The binder covers a mixed surface on a 4Fe-4S ferredoxin-type domain-containing protein: a methionine-rich hydrophobic loop, the N-terminal residues, and a strand face edged by polar and charged side chains. The binder is an 84-residue miniprotein. None of these designs has been made or assayed, so all structures and effects on binding are predictions.

Target sequence: MNKFKVVKSWVTKAGLNACVLLVNDGSHHCGYVEVPEAIGHLDFYGWDEGTVDISVHGGVTYQGYPEWANDKQVIGFDCAHCDDMQKCPEHLKGTSMENMFMYTTGTWRDEEYCVNECESMAEQLINLVPKVSQ

Starting binder, the initial lead: MRILVIVKDEEGRLQRAIITEEELELLRKYLATDNPNTEVEEIEPGEVEGVEDEGDFEPVRAYRMRTKGYPSRRTELVIFEEKR

Predicted structure:
Amino acid sequence: MNKFKVVKSWVTKAGLNACVLLVNDGSHHCGYVEVPEAIGHLDFYGWDEGTVDISVHGGVTYQGYPEWANDKQVIGFDCAHCDDMQKCPEHLKGTSMENMFMYTTGTWRDEEYCVNECESMAEQLINLVPKVSQ
Amino acid sequence: MRILVIVKDEEGRLQRAIITEEELELLRKYLATDNPNTEVEEIEPGEVEGVEDEGDFEPVRAYRMRTKGYPSRRTELVIFEEKR
Repeated sequence: MNKFKVVKSWVTKAGLNACVLLVNDGSHHCGYVEVPEAIGHLDFYGWDEGTVDISVHGGVTYQGYPEWANDKQVIGFDCAHCDDMQKCPEHLKGTSMENMFMYTTGTWRDEEYCVNECESMAEQLINLVPKVSQ
Repeated sequence: MRILVIVKDEEGRLQRAIITEEELELLRKYLATDNPNTEVEEIEPGEVEGVEDEGDFEPVRAYRMRTKGYPSRRTELVIFEEKR
């Protein structure tokens, strides 16, 4: 069973690869942006002292080298926070469990919202890359 | 055989459903597949606080689903089988 779908894959205005995934069998979106190699040593995820802040929906919640991104380093955010709507997983729709795995009180974060967040994330990442003085 | 699922949300609210064996298979497949944002861990039924004895049903399995971010959101569930 494939629990996620690539909704969009593109090159951001800042020149970085990005994608939006629909995860948990249709439950919610996540967005990811490729990290420039020059700053790939920085920590963007977590609450440790020294973590570099990237302003995005709910904060950066992923940093790694996922197989679905061809093992390139990405950072990402998710739309599964307390004010976010989560839809019923597609394979559980129509079952007696339908209402048990969804959260309807929040705001649905659609593809366009996530694309805009990825664009902002990519711009912030590029701004961290040292300018070439040569 | 009757199967009872109790799901506990992040706020501690409980939802209950009696499900079929076909529906249990769908639930098991959903729980078994990792995805980019969610971890699923099998836990002991006793680890799910506030889920009490359900009379004609015996707890057989439990799971904890967590989002990977911070703060992590969690959903816990207990699967019960009807006592013979």

## Round 1: A17Q/N37I

A17Q/N37I is predicted to be strongly deleterious. Binder Gln17 keeps alanine's contacts with target Ser96 and Met100, but Ile37 trades asparagine's packing on target Cys30 and Asp78 for Val23. Hydrogen bonds to target Asn99 and Tyr103 also disappear, suggesting a wider shift.

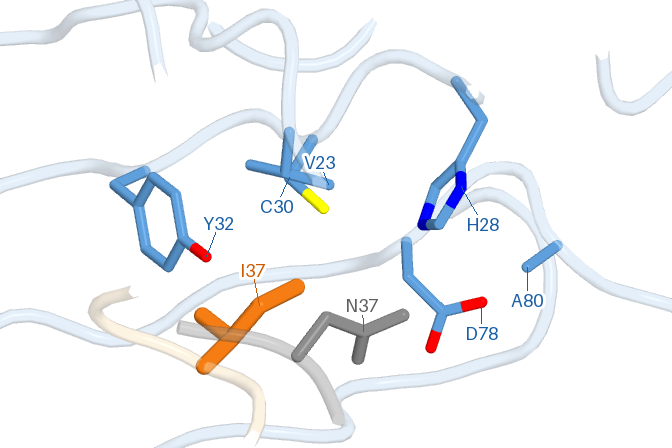
N37I near target Val23, Cys30 and Asp78, with the old side chain gray, the new one orange and target residues blue. The close-ups each come from a single predicted structure, whose polar contacts are dashed; the text follows the consensus of the predictions, so the two can differ.

## Round 2: A17L/K29S

A17L/K29S is also predicted to be strongly deleterious, and yields no reliable binding pose. In the current lead, binder Ala17 sits against target Ser96 and Met100, and binder Lys29 against target Met1. Leucine may crowd the first site, while serine may fall short of the second.

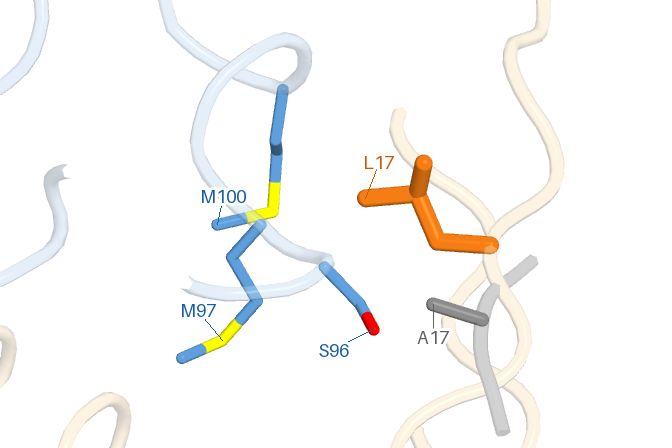
A17L beside target Ser96, Met97 and Met100.

## Round 3: L26W/P36L

For L26W/P36L, the prediction is strongly deleterious, with the binder's placement left uncertain. Binder Leu26 only grazes target His91, Leu92 and Thr95, and binder Pro36 rests on target Tyr32. Tryptophan may be too bulky, or the loop may need proline's rigidity.

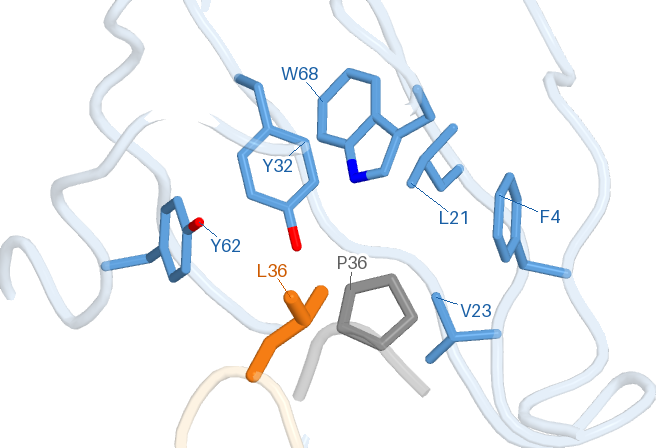
P36L among target Phe4, Leu21, Val23, Tyr32 and Trp68.

## Round 4: I19F/E23R/A32I/R73Y

Together, I19F/E23R/A32I/R73Y are predicted to be strongly deleterious, and no dependable complex emerges. The mutations replace the binder residues lying on target Met97 (Ile19), hydrogen bonding to Ser96 (Glu23), brushing Lys3 (Ala32), and touching His81 and Cys82 (Arg73). Any of them could be responsible.

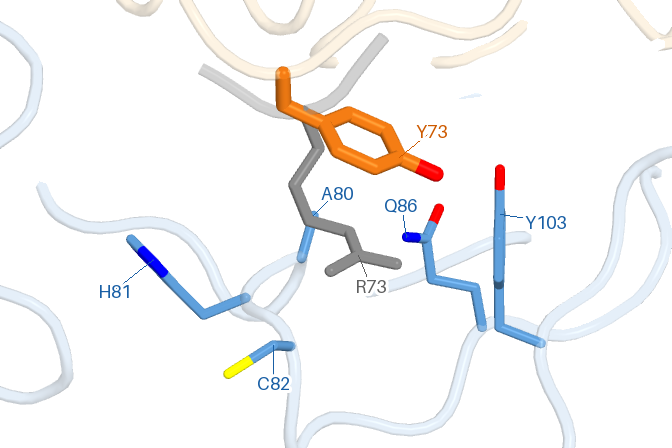
R73Y, overlaid on the earlier design's pose, near target Ala80, His81 and Cys82.

## Round 5: I19L/E23R

I19L/E23R is predicted to be strongly deleterious, again without a trustworthy pose. Binder Glu23 accepts hydrogen bonds from the side chain and backbone of target Ser96, a role arginine's side chain cannot fill. That is a plausible cause, though leucine could also fit target Met97 less well.

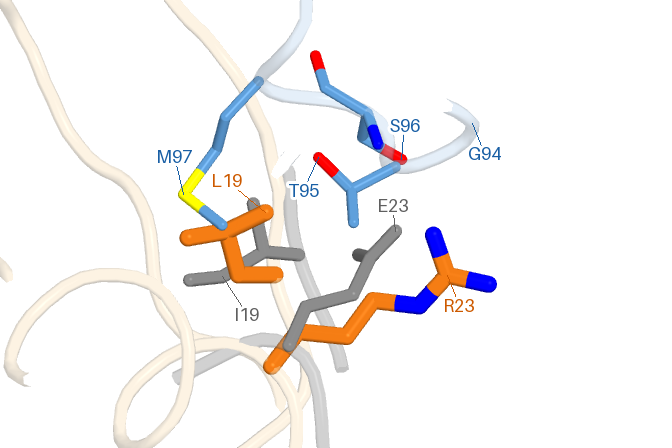
E23R and I19L, overlaid on the earlier design's pose, beside target Thr95, Ser96 and Met97.

## Round 6: I6W/T33A

A deleterious effect is predicted for I6W/T33A. Binder position 6 still hardly reaches target Met100, and binder Ala33 lies against target Lys3 as threonine does. The contacts offer no clear explanation.

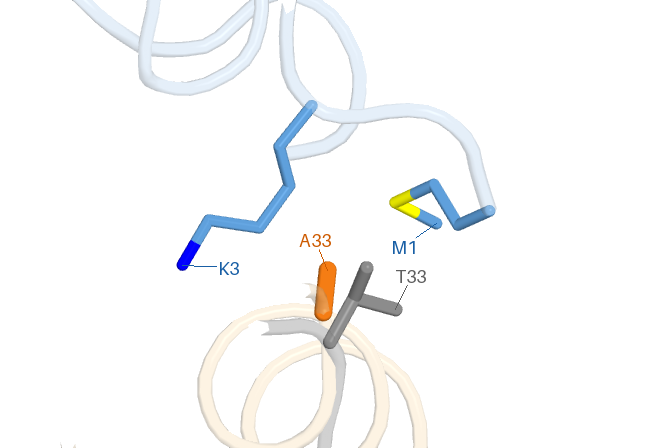
T33A next to target Met1 and Lys3.

## Round 7: L26Y/T33S

L26Y/T33S is predicted to be strongly deleterious, with no well-defined pose. Serine trims a methyl group from the binder residue facing target Lys3. Tyrosine, like tryptophan earlier, puts a ring at binder position 26, where space beside target His91, Leu92 and Thr95 may be limited.

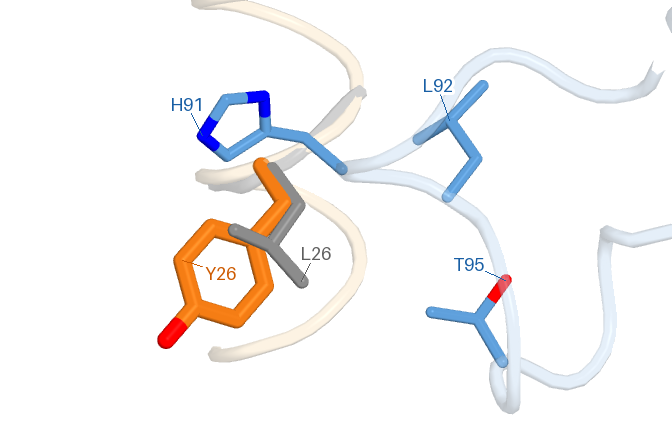
L26Y, overlaid on the earlier design's pose, near target His91, Leu92 and Thr95.

## Round 8: N35D/Y70D

N35D/Y70D is predicted to be beneficial and becomes the current lead. Binder Asn35 hydrogen bonds to target Asn24; Asp35 bonds to that residue's backbone and adds contacts with target Val23 and Lys3, whose positive charge may suit it. Binder Asp70 gives up tyrosine's packing on target Trp47, while binder Arg73 gains a salt bridge to target Asp78. The two mutations' contributions cannot be separated.

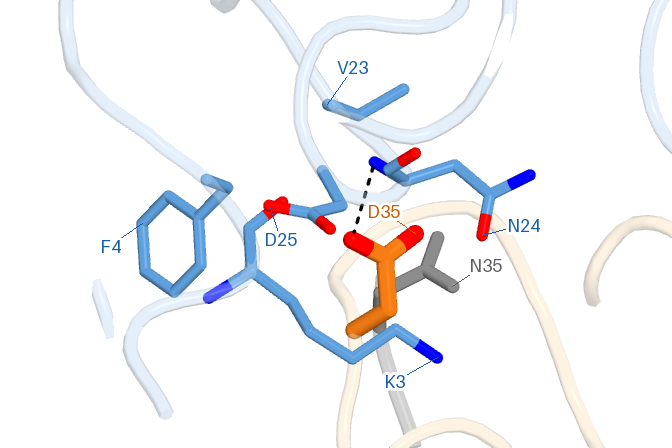
N35D with target Lys3, Val23 and Asn24.

## Round 9: E10G/K29E/Y30W/T33S

The combination E10G/K29E/Y30W/T33S is predicted to be beneficial, and all of it carries forward. Binder Trp30 keeps tyrosine's packing on target Pro89, Leu92 and Phe101, adds Met1, and hydrogen bonds to Asp25 instead of Asn24. Its larger ring may fill this site better.

Binder Glu29 settles against target Met1, Ser33 stays on target Lys3 but loses Met1 and a backbone hydrogen bond, and Gly10 drops a marginal contact with target Tyr103. Since T33S is tolerated here, L26Y looks the likelier problem in round 7.

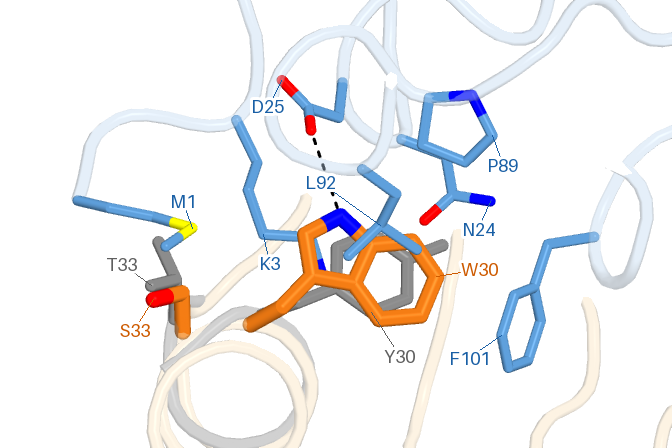
Y30W and T33S amid target Met1, Lys3, Asp25, Pro89, Leu92 and Phe101.

## Round 10: E29K/P36K

E29K/P36K is predicted to be strongly deleterious. In the current lead, binder Pro36 nestles among target Phe4, Leu21, Val23 and Trp68. Lysine, a poor match for that hydrophobic pocket, only skims Phe4. Binder Lys29 also loses target Met1, and binder Asp35 loses its hydrogen bond to target Asn24.

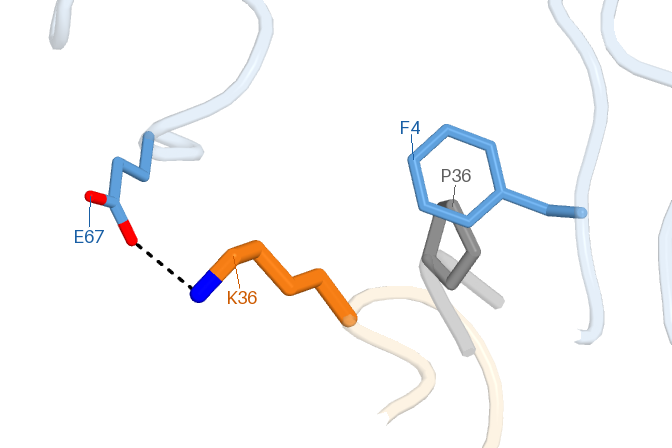
P36K near target Phe4 and Glu67, with the old binder overlaid on the new pose.

## Round 11: E29I/P36L

With E29I/P36L, the predicted effect is strongly deleterious. Binder Ile29 retains target Met1, and Leu36 retains target Phe4, Leu21 and Trp68, losing Val23. So small a change in contacts hardly explains the drop; proline may matter for the loop's shape as well as its packing.

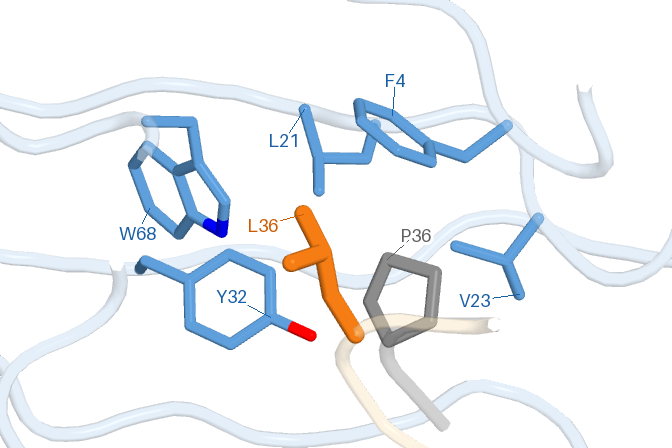
P36L against target Phe4, Leu21, Val23 and Trp68.

## Round 12: V5A/E11Q/A17Q/R73K

V5A/E11Q/A17Q/R73K is predicted to be deleterious. Binder Arg73 hydrogen bonds to the backbone of target Ala80 and His81, whereas lysine, with fewer donor groups, loses those bonds, which may account for the decline. Binder Ala5 and Gln17 still touch target Met100, Gln17 adds Ser96, and binder position 11 makes no lasting contact either way.

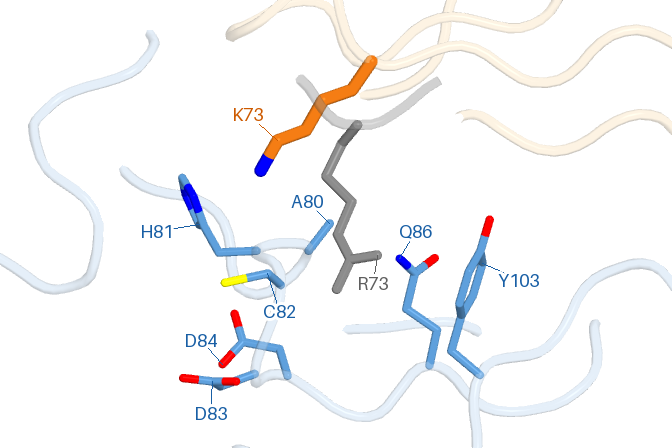
R73K beside target Ala80, His81 and Cys82.

## Round 13: N37E/G69I

The prediction for N37E/G69I is deleterious. Binder Asn37 hydrogen bonds to target His28 and packs on Cys30 and Asp78. Glutamate moves to Val23 and places its negative charge near Asp78, a probable repulsion. Binder Ile69 keeps the backbone bond to target Tyr45 and adds packing on Tyr45, Thr61 and Tyr62, apparently without compensating.

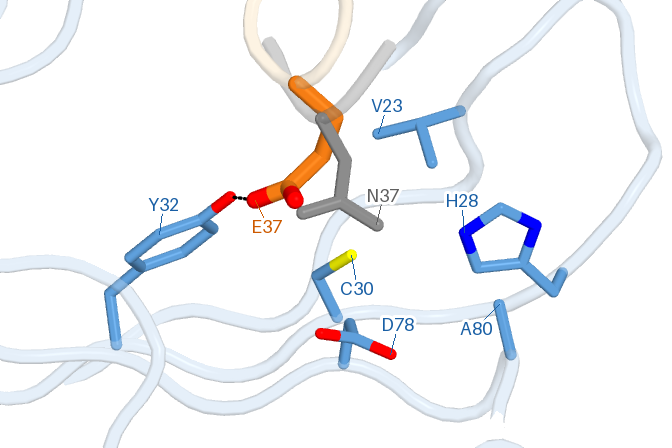
N37E near target Val23, His28, Cys30 and Asp78.

## Round 14: E11Y/A17M/T38Y/K68F

E11Y/A17M/T38Y/K68F is predicted to be deleterious, although each new side chain gains contacts. Binder Tyr11 reaches target His81 and Cys82, Met17 adds target Met97, Tyr38 hydrogen bonds to target Asn24, and Phe68 lies among target Tyr32, Tyr62 and Phe77. However, binder Val5, Leu27 and Asp35 lose their packing on target Met100, Phe101 and Asn24, respectively. The added bulk may unseat the existing interface.

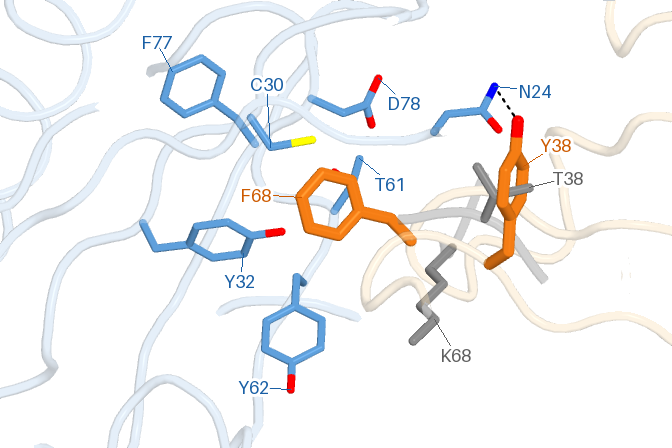
K68F and T38Y with target Asn24, Tyr32, Tyr62 and Phe77.

## Round 15: I19L/E23D

I19L/E23D is predicted to be deleterious. Binder Leu19 stays on target Met97. Binder Asp23 keeps the hydrogen bond to target Ser96's side chain but misses its backbone, probably because aspartate is shorter than glutamate. As in round 5, a cost from I19L cannot be excluded.

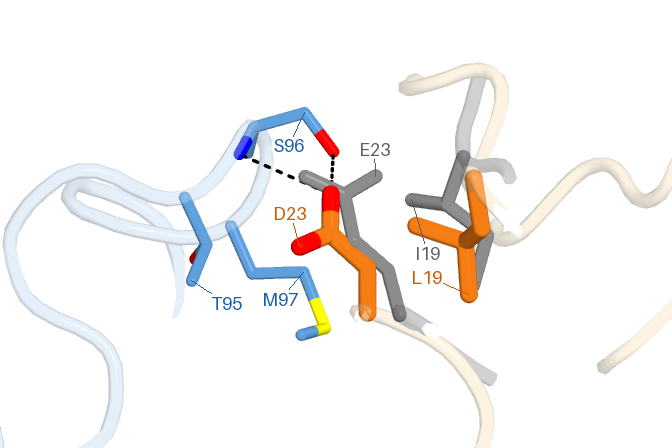
E23D and I19L beside target Thr95, Ser96 and Met97.

## Round 16: L26Q/S33N

L26Q/S33N comes out as deleterious in the prediction. Binder position 26 exchanges packing on target Leu92 for a hydrogen bond to the His91 backbone, perhaps a poor trade at an exposed edge. Binder Asn33 remains on target Lys3, while binder Val5 loses target Met100.

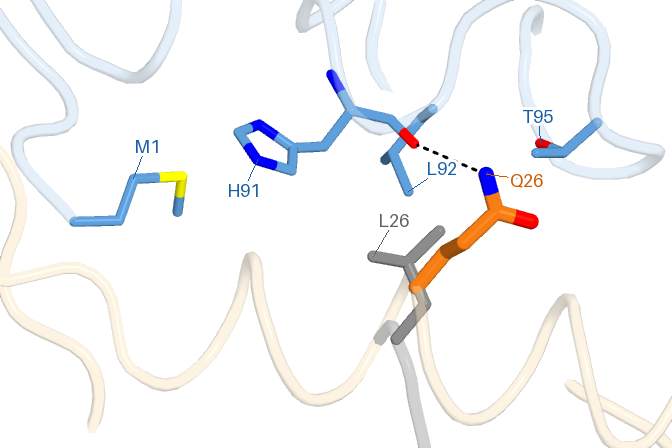
L26Q near target His91, Leu92 and Thr95.

## Round 17: L26I/T38V

L26I/T38V is predicted to be beneficial and is kept. Binder Val38 packs on target Asn24, which threonine only brushes, so swapping a hydroxyl for a methyl may improve the fit. Binder Ile26 touches target Leu92 more lightly than leucine does, and Ser33 gains target Met1. These modest changes do not reveal which mutation helps.

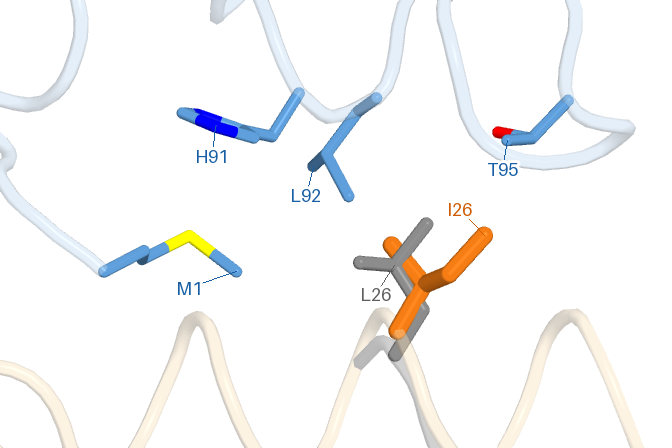
L26I near target Met1, His91, Leu92 and Thr95.

## What the target wants

The round 17 design is the best overall, carrying E10G/L26I/K29E/Y30W/T33S/N35D/T38V/Y70D. It has a confidently modelled interface and is predicted to be a large improvement on the start.

Final binder: MRILVIVKDGEGRLQRAIITEEELEILREWLASDDPNVEVEEIEPGEVEGVEDEGDFEPVRAYRMRTKGDPSRRTELVIFEEKR

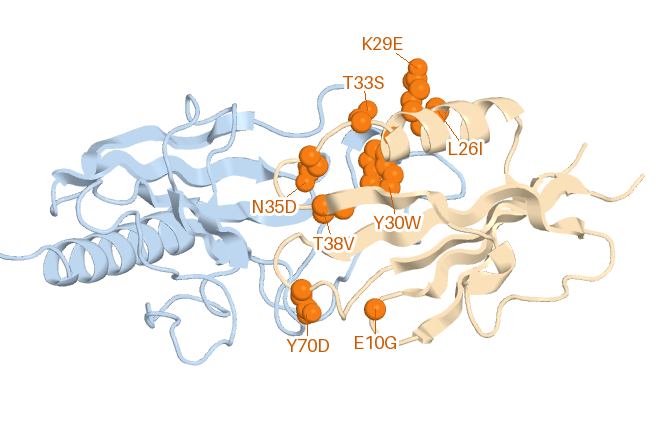
The final complex, with the target pale blue, the binder pale orange and side chains that differ from the start as orange spheres.

Because mutations always come in groups, preferences at single positions are inferences. The predictions favor hydrophobic cover for target Met97, Met100 and Phe101, supplied by binder Val7, Ala17, Ile19 and Leu27. They also favor a large aromatic at binder position 30, spanning target Lys3, Pro89, Leu92 and Phe101, and proline at 36 in the pocket formed by target Phe4, Leu21, Val23 and Trp68.

The favored polar partners are binder Glu23 for target Ser96, Asp35 for the backbone of target Asn24, and Asn37 for target His28. Compact aliphatic side chains suit binder positions 26 and 38. The predictions argue against enlarging binder Ala17, placing rings or glutamine at 26, shortening or reversing the charge of Glu23, replacing Pro36, and bringing an acid at 37 close to target Asp78.